The target was a PIN domain-containing protein from Chloroflexota.

Target sequence: MAQRSLRIFVDTSVIIAAVLSPSGGARQVFLLGEAGILHLIVGSNVLREADEVVRRKIPESLPLLAQLLTASHIETSRKPTEKESKTAQTHVLYLPDALVLAEAIATQPDWFITHDKEHFLNQRSNMQLSFAIGTPGDLILAIKANYRDS

Starting nanobody, numbered sequentially along the chain: QVQLVESGGGLVQAGGSLRLSCAASGRPLFLFNMAWFRQAPGKEREFVAAVSVDGSTNYADSVKGRFTISRDNAKNTVFLQMNSLKPEDTAVYYCAAQNPQQITYTPETFLYWGQGTQVTVSS

Predicted structure:
């Protein structure tokens, strides 16, 4: 079977963590995207939110944000359908996060990575979605386990 | 979106061995916790063995020491080595996959299932 890059949907919290921490798991995910090992995807709302947060709180990091997004070859997701939006809302009541989840559903990723404990990580075992939900660290451990066991 | 196909079942005498295989297509197996379940006639489907994405394994008490689950991520295949088989191991054996965030091995937490392979252990 031909192997393709894993498709990783990245939320705002992970983008911000990648900007703030050069040695953290989120940054490592972006570097794996740059290397072509991972195929990173974001939604339009994630990009807008990440830009707004960096401009407001750490505007000196705007060049780094642009560099991470460009160098990683990140893909922007299509707009979710009404059905995909309604599916997301069955899992997440907080509408901004439901919109992000709808964008993820539209991309059919292998993993959705986040640091959001309240709306995603603590709820993930109750979500019957076709993709995994975890932190950048969870993803890196899964990748390492694959190479160790192959 | 993942297809799972079991093979290697058959008829074997008590005390014998069989090796089941589960070939996956569509998505890489290393994305999932993988498990074997079995169902004897007139009984509920029951957990047999699992291997998580981190490589850790879990076994039902009735098979510990006799069965070994493993996977070959390069071949996209999961195996169940069954030794010291007993007539009570007779069942249809199913391969199944769940997302790694799942914390239990109940059938409801598994997204993808194979069609099953029959194992019959004669006395």
């Amino acid at each position: 079977m031909a192997q393709r890059s894993l498709r990783i949907f990245v939320d705002t919290s992970v983008i911000i963590a990648a900007v703030l921490s050069p040695s953290g798991g989120a940054r490592q995910v972006f570097l794996l995207g740059e290397a072509g090992i991972l195929h990173l995807i974001v939604g339009s709302n994630v990009l807008r939110e990440a830009d707004e947060v960096v401009r407001r709180k750490i505007p000196e990091s705007l060049p780094l944000l642009a560099q991470l997004l460009t160098a990683s070859h990140i893909e922007t997701s299509r707009k979710p359908t009404e059905k995909e939006s309604k599916t997301a809302q069955t899992h997440v009541l907080y509408l901004p996060d439901a919109l992000v989840l709808a964008e993820a559903i539209a991309t059919q990723p292998d993993w959705f990575i986040t640091h959001d404990k309240e709306h995603f990580l603590n709820q993930r075992s109750n979500m019957q979605l076709s993709f995994a939900i975890g932190t950048p660290g969870d993803l890196i451990l899964a990748i390492k386990a694959n190479y160790r066991d192959s | 979106q993942v297809q799972l196909v079991e093979s290697g079942g058959g008829l074997v005498q008590a005390g014998g061995s069989l090796r089941l295989s589960c070939a996956a297509s569509g998505r890489p197996l290393f994305l999932f916790n993988m498990a074997w379940f079995r169902q004897a006639p007139g009984k509920e489907r029951e957990f047999v063995a699992a291997v998580s994405v981190d490589g850790s394994t879990n076994y039902a008490d009735s098979v510990k020491g006799r069965f070994t689950i493993s996977r070959d991520n390069a071949k996209n295949t999961v195996f169940l080595q069954m030794n010291s088989l007993k007539p009570e191991d007779t069942a249809v054996y199913y391969c199944a996959a769940q997302n790694p965030q799942q914390i239990t091995y109940t059938p409801e937490t598994f997204l993808y299932w194979g069609q099953g392979t029959q194992v019959t252990v004669s006395s």

All structures and binding effects described here were computed, and none was measured in an experiment.

Step 1, V53->M + L111->G, was predicted to weaken binding. In the parent sequence, V53 in CDR2 had grazed target A145, and L111 in CDR3 had lightly touched the target loop at Q128, L129 and S130. The variant could not be placed reliably, and such faint contacts did not explain the loss. The starting design remained the parent sequence.

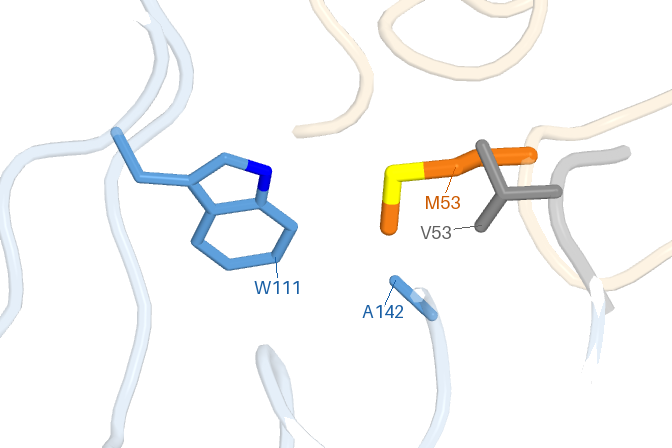
V53->M beside target W111 and A142, with the old side chain in gray, the new one in orange and target residues in blue. The close-ups each come from a single predicted structure, whose polar contacts are dashed; only those that persist from model to model count as bonds in the text.

Step 2, G26->N + L111->R, gave a poorer predicted binder and was dropped. G26 in CDR1 had made no lasting contact, while L111 had brushed target residues 128 to 130. No dependable complex emerged. Replacing glycine can restrict a loop, and arginine brings a charge where leucine had none, so either swap might have contributed.

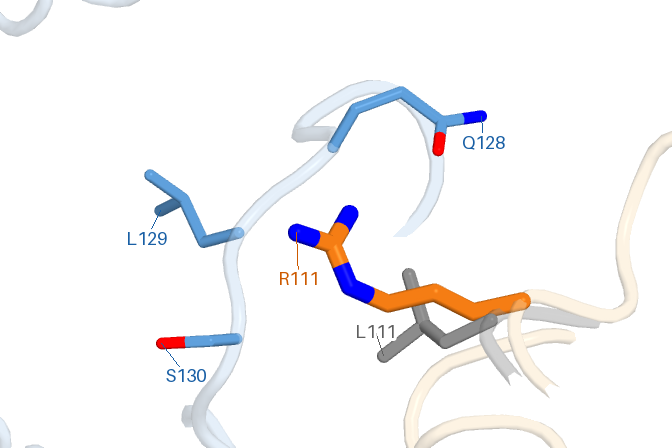
L111->R with target Q128, L129 and S130.

In step 3, S52->A + N99->P left predicted binding about unchanged. Position 52 in CDR2 made no sustained contact with either side chain. N99 in CDR3 had hydrogen-bonded to the backbone of target L129 and F131 and rested against F131 and A132, whereas proline, which cannot donate a hydrogen bond, only skimmed L129 and F131. A new bond from binder Q102 to the target M127 backbone may have compensated. The parent sequence was kept.

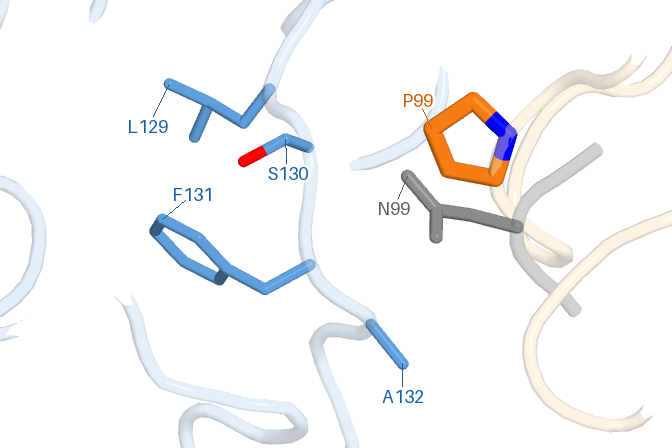
N99->P with target L129, S130, F131 and A132.

The step 4 variant, V53->E + D54->S, was expected to be a weaker binder and was discarded. In CDR2, V53 had lain just within reach of target A145, and D54 had bonded through its backbone to target R148. The variant's placement was uncertain. A carboxylate may have been ill suited to the nonpolar alanine, although the loss of aspartate could also have mattered.

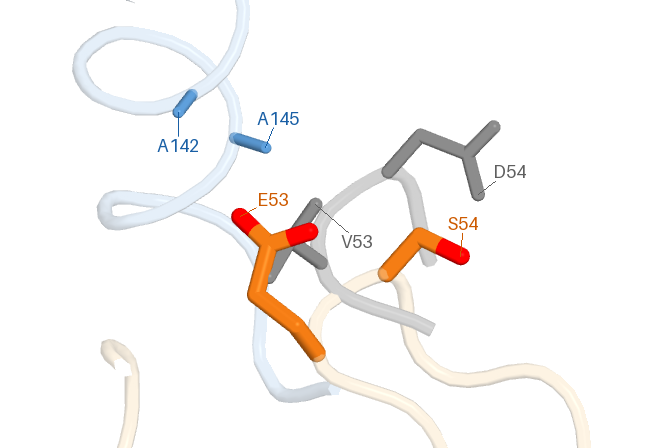
V53->E + D54->S with target A142 and A145.

Step 5 combined P28->V + Q101->M and was predicted to weaken binding. P28 in CDR1 had only grazed target L6, while Q101 in CDR3 had lain against target R124 and A132. With no trustworthy model of the complex, the loss of proline's rigidity could not be separated from the loss of glutamine's polar amide. Neither swap was retained.

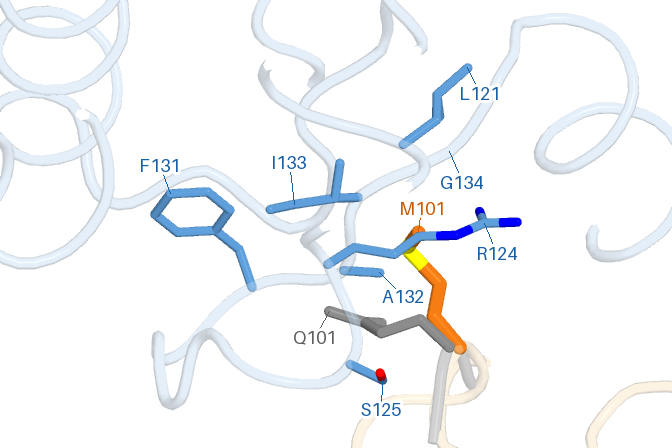
Q101->M, laid onto the earlier design's pose, with target R124, S125 and F131 to G134.

G26->P + L111->G, in step 6, also produced a poorer predicted binder, leaving the parent sequence in place. G26 had no regular target partner, L111 had only skirted target residues 128 to 130, and the variant had no well-defined binding mode. Proline stiffens a backbone and glycine loosens it, so altered loop shapes were a possible cause.

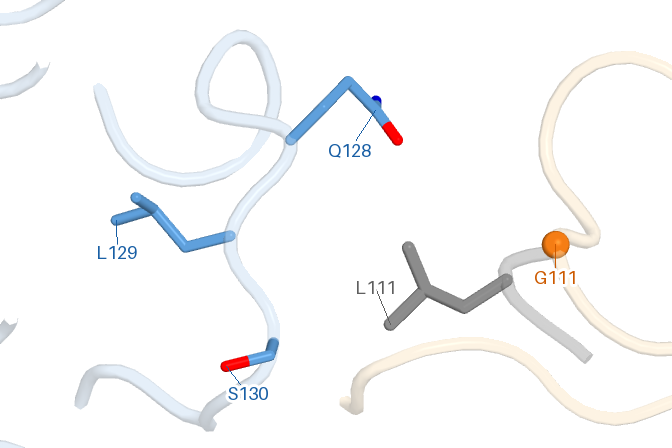
L111->G with target Q128, L129 and S130.

In step 7, L31->Y + Y105->F gave a design expected to be a much stronger binder. L31 in CDR1 had packed against target L6 and D110. Tyrosine hydrogen-bonded to D110 and reached W111 and A132 on the target's strands, a patch that plausibly suited an aromatic ring with a polar tip. Position 105 in CDR3 made no steady contact before or after, although its swap could have acted indirectly. Binder F30 gained packing with target A142 and I143, and binder Q101 with target I133, while binder E108 lost its backbone bond to target Q128. Both swaps entered the parent sequence.

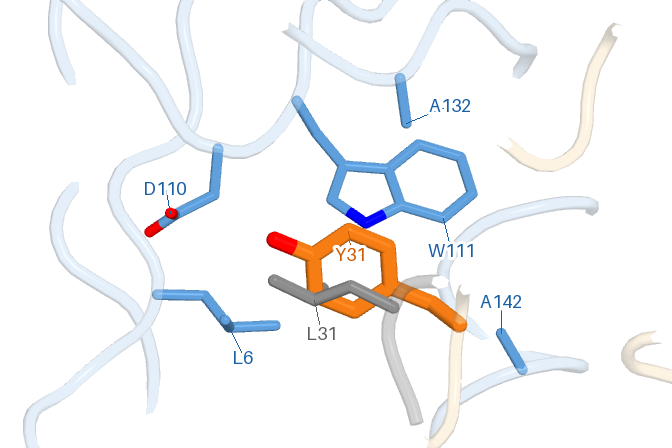
L31->Y with target L6, D110, W111, A132 and A142.

Step 8, N99->D + L111->A, was predicted to weaken binding sharply and was rejected. N99 had bonded to the backbone of target L129 and F131, and L111 had by then settled against target S130. No reliable pose was found. Aspartate lacks asparagine's hydrogen-bond donor and may have been repelled by backbone carbonyls, while alanine offers less packing surface than leucine.

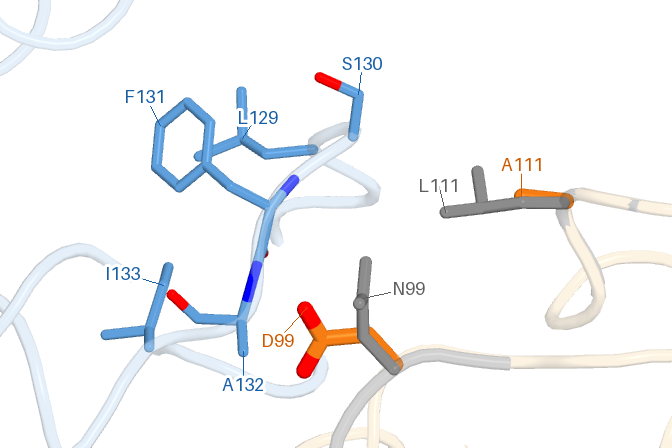
N99->D + L111->A, laid onto the earlier design's pose, with target L129 to I133.

Step 9, F30->Y + N99->L, yielded a better predicted binder. In CDR1, F30 had contacted target L6 and the helical residues A142, I143 and N146, and tyrosine kept all but I143. Leucine at 99 gave up asparagine's hydrogen bonds and instead packed along target S130, F131 and A132. Binder Q101 lost its packing with target I133. These contacts did not clearly account for the gain, but both swaps were carried forward.

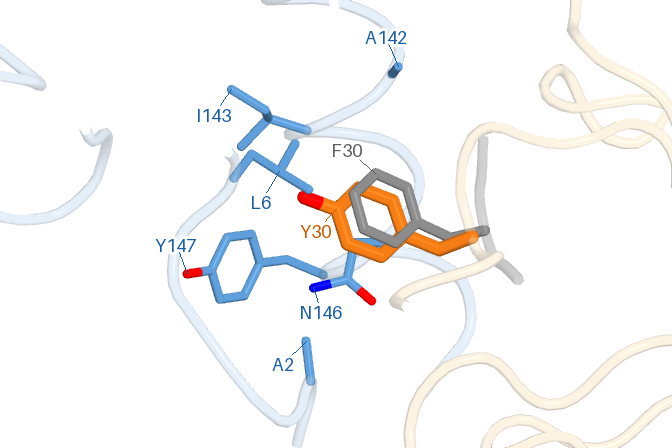
F30->Y with target L6, A142, I143, N146 and Y147.

In step 10, L99->N + I103->L was expected to give a much weaker binder. Asparagine restored the bonds to the backbone of target L129 and F131 and still packed against F131 and A132. Position 103 in CDR3 rested on target S125 as either isoleucine or leucine, and binder Y31 lost its packing with target D110. Such modest changes left the large drop unexplained, and the parent sequence stood.

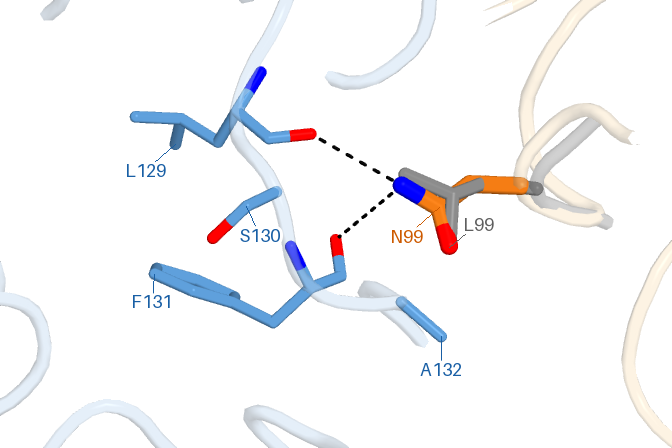
L99->N with target L129, S130, F131 and A132.

G26->R + Y30->W, in step 11, was predicted to weaken binding and was not kept. Arginine, like glycine, found no stable partner. Tryptophan retained tyrosine's contacts with target L6, A142 and N146 and added I143, and binder framework residue N73 bonded to target N146. However, binder P28 lost its packing with target L6, as did binder I103 with target S125. The larger ring may have shifted the binder at the expense of other contacts.

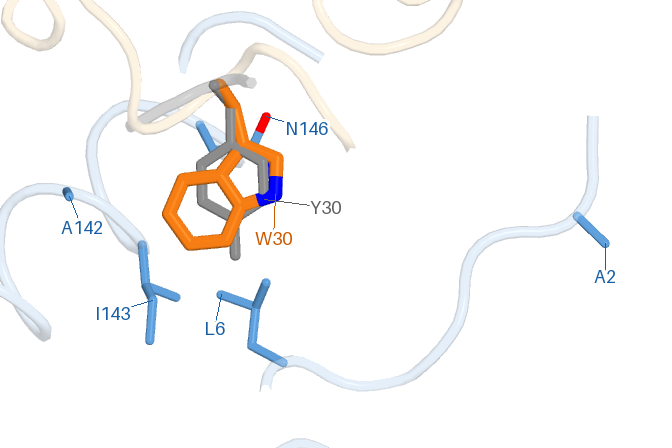
Y30->W with target L6, A142, I143 and N146.

Step 12, P28->Y + V53->Y, gave a poorer predicted binder. Where P28 had packed against target L6, Y28 also reached Q3 and R4 and bonded to the R4 backbone. Y53 rested on target A142, as valine had, and binder N73 gained a bond to the target A145 backbone. Meanwhile, binder Y30 lost target L6, and binder Y31 lost both its bond and its packing with target D110. The added bulk seemed to displace more useful contacts, and both swaps were dropped.

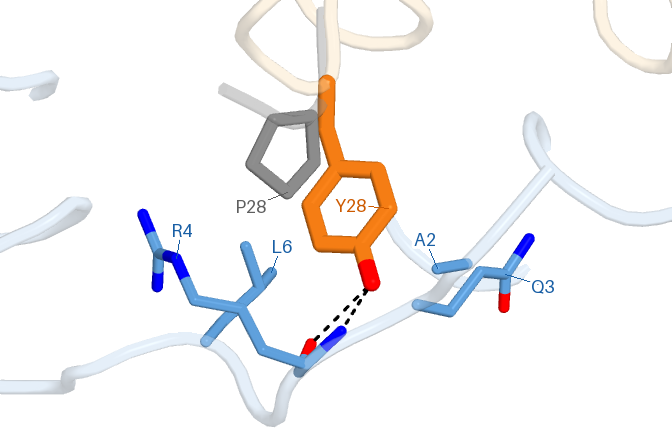
P28->Y with target A2, Q3, R4 and L6.

The step 13 variant, Y30->F + L99->G, was expected to be a much weaker binder and was set aside. Y30 had packed against target L6, A142 and N146, and L99 against target S130 to A132. The new complex could not be modelled with confidence. Phenylalanine had served at 30 in earlier parent sequences, so removal of the side chain at 99 was the likelier cause, though it was not tested alone.

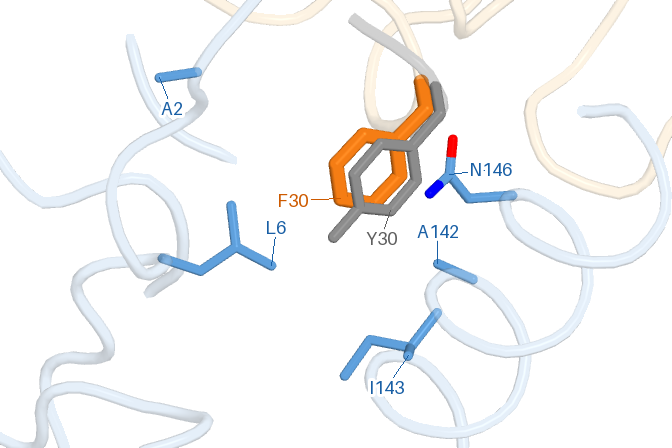
Y30->F with target L6, A142, I143 and N146.

Step 14, Y31->K + L111->H, was predicted to weaken binding greatly. Y31 had touched target L6, D110, W111 and A132 and bonded to D110, while binder L111 had leaned on target S130. The variant had no convincing pose. Lysine might in principle pair with D110, but it lacks a flat ring for the nonpolar neighbors, and histidine made position 111 more polar. The parent sequence was unchanged.

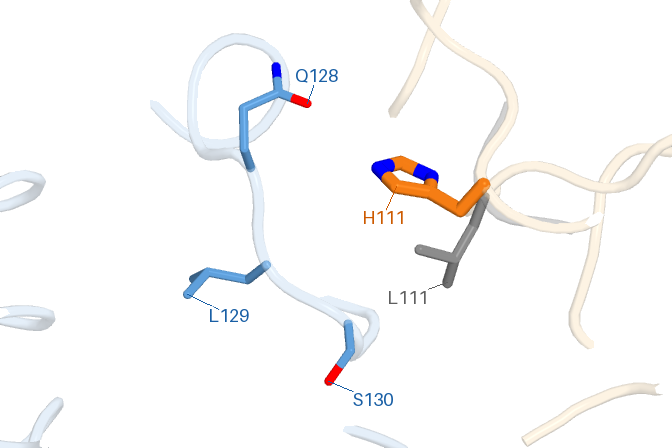
L111->H, laid onto the earlier design's pose, with target Q128, L129 and S130.

In step 15, Y30->K + Y31->F produced a far poorer predicted binder, which was discarded. The tyrosines had together spanned the target from the helix at A142 and N146, across L6, to D110, W111 and A132. No placement of the variant was dependable. Lysine put a charge at a largely nonpolar site and phenylalanine removed the hydroxyl at 31, either of which could have been costly.

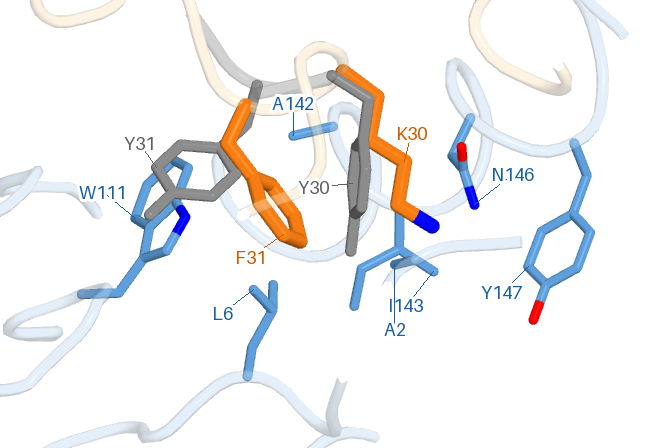
Y30->K + Y31->F, laid onto the earlier design's pose, with target L6, W111, A142, I143 and N146.

Y30->M + Q101->A, in step 16, was expected to give a much weaker binder and was not adopted. Y30 had lain against target L6, A142 and N146. Q101 had packed against target R124 and A132 and, in this parent sequence, also bonded to the backbone of target F131 and I133. The binding mode became uncertain, perhaps because alanine has neither glutamine's reach nor its amide, or because flexible methionine substituted poorly for a ring.

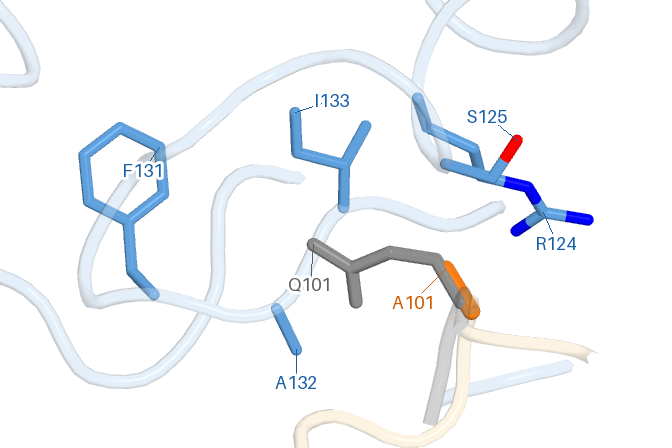
Q101->A, laid onto the earlier design's pose, with target R124, S125, F131, A132 and I133.

Step 17, V53->G + L99->N, was predicted to strengthen binding. V53 had packed against target A142, whereas glycine merely brushed A145. Asparagine kept leucine's packing with target F131 and A132 and bonded to the backbone of L129, S130 and A132. Binder Y30 lost target A142, and binder Y31 lost its earlier bond and packing with target D110. Because L99->N had fared much worse alongside I103->L, its value appeared to depend on its partner, and glycine may have given the binder room to settle differently. Both swaps joined the parent sequence.

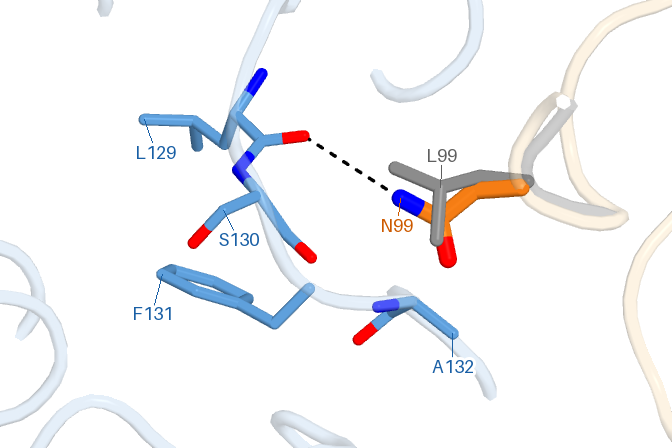
L99->N with target L129, S130, F131 and A132.

Step 18, Y30->L + Y31->M, gave a far poorer predicted binder and was rejected. Y30 had rested on target N146, while Y31 had packed against target L6 and W111 and bonded to the D110 backbone. The variant could not be positioned reliably, suggesting that nonpolar side chains alone did not substitute for the pair of tyrosines.

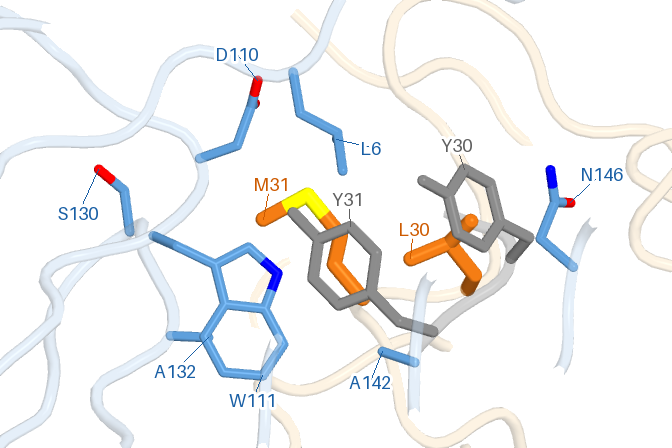
Y30->L + Y31->M with target L6, D110, W111, A132, A142 and N146.

The best design overall came from step 17 and carried F30->Y + L31->Y + V53->G + Y105->F, with position 99 back at its original asparagine. It was expected to be a much stronger binder than the starting nanobody, and its interface was modelled with confidence.

Final sequence: QVQLVESGGGLVQAGGSLRLSCAASGRPLYYFNMAWFRQAPGKEREFVAAVSGDGSTNYADSVKGRFTISRDNAKNTVFLQMNSLKPEDTAVYYCAAQNPQQITFTPETFLYWGQGTQVTVSS

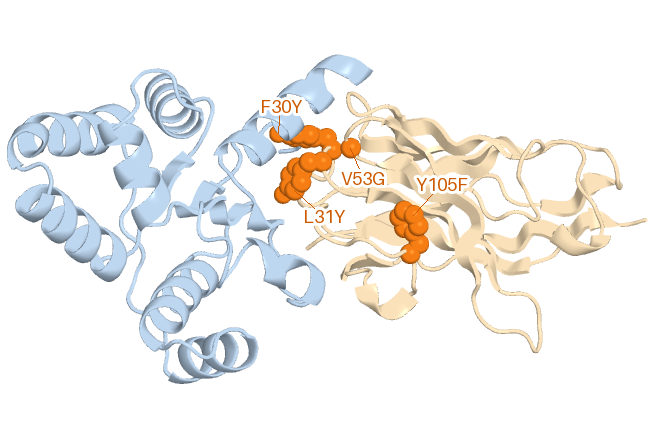
The final complex, with the target in pale blue, the binder in pale orange and side chains that differ from the start as orange spheres.

The predictions favored an interface carried by CDR1 and CDR3. In CDR1, they favored tyrosine at 31, against target L6, W111 and the D110 backbone, and tyrosine or phenylalanine at 30, beside target N146. Binder P28 packed against target R4 and L6. Binder R27, which was never varied, formed a salt bridge with target D110 and bonded to the S130 backbone, despite lying near the like-charged R4.

In CDR3, the exposed backbone of target residues 129 to 132 appeared to suit neutral amides, with asparagine at 99 and glutamine at 101, although leucine also served at 99. Binder P100 packed against target W111 and A132, binder I103 against target S125, and binder L111 against target S130.

The predictions disfavored variants with a nonaromatic residue at 30, a replacement for Y31, Q101 or L111, aspartate or glycine at 99, or a side chain larger than valine at 53, where the best design had glycine. Extra contacts from bulky rings at 28 or 30 came with losses elsewhere. Since every step combined two swaps, these preferences for individual positions remained inferences.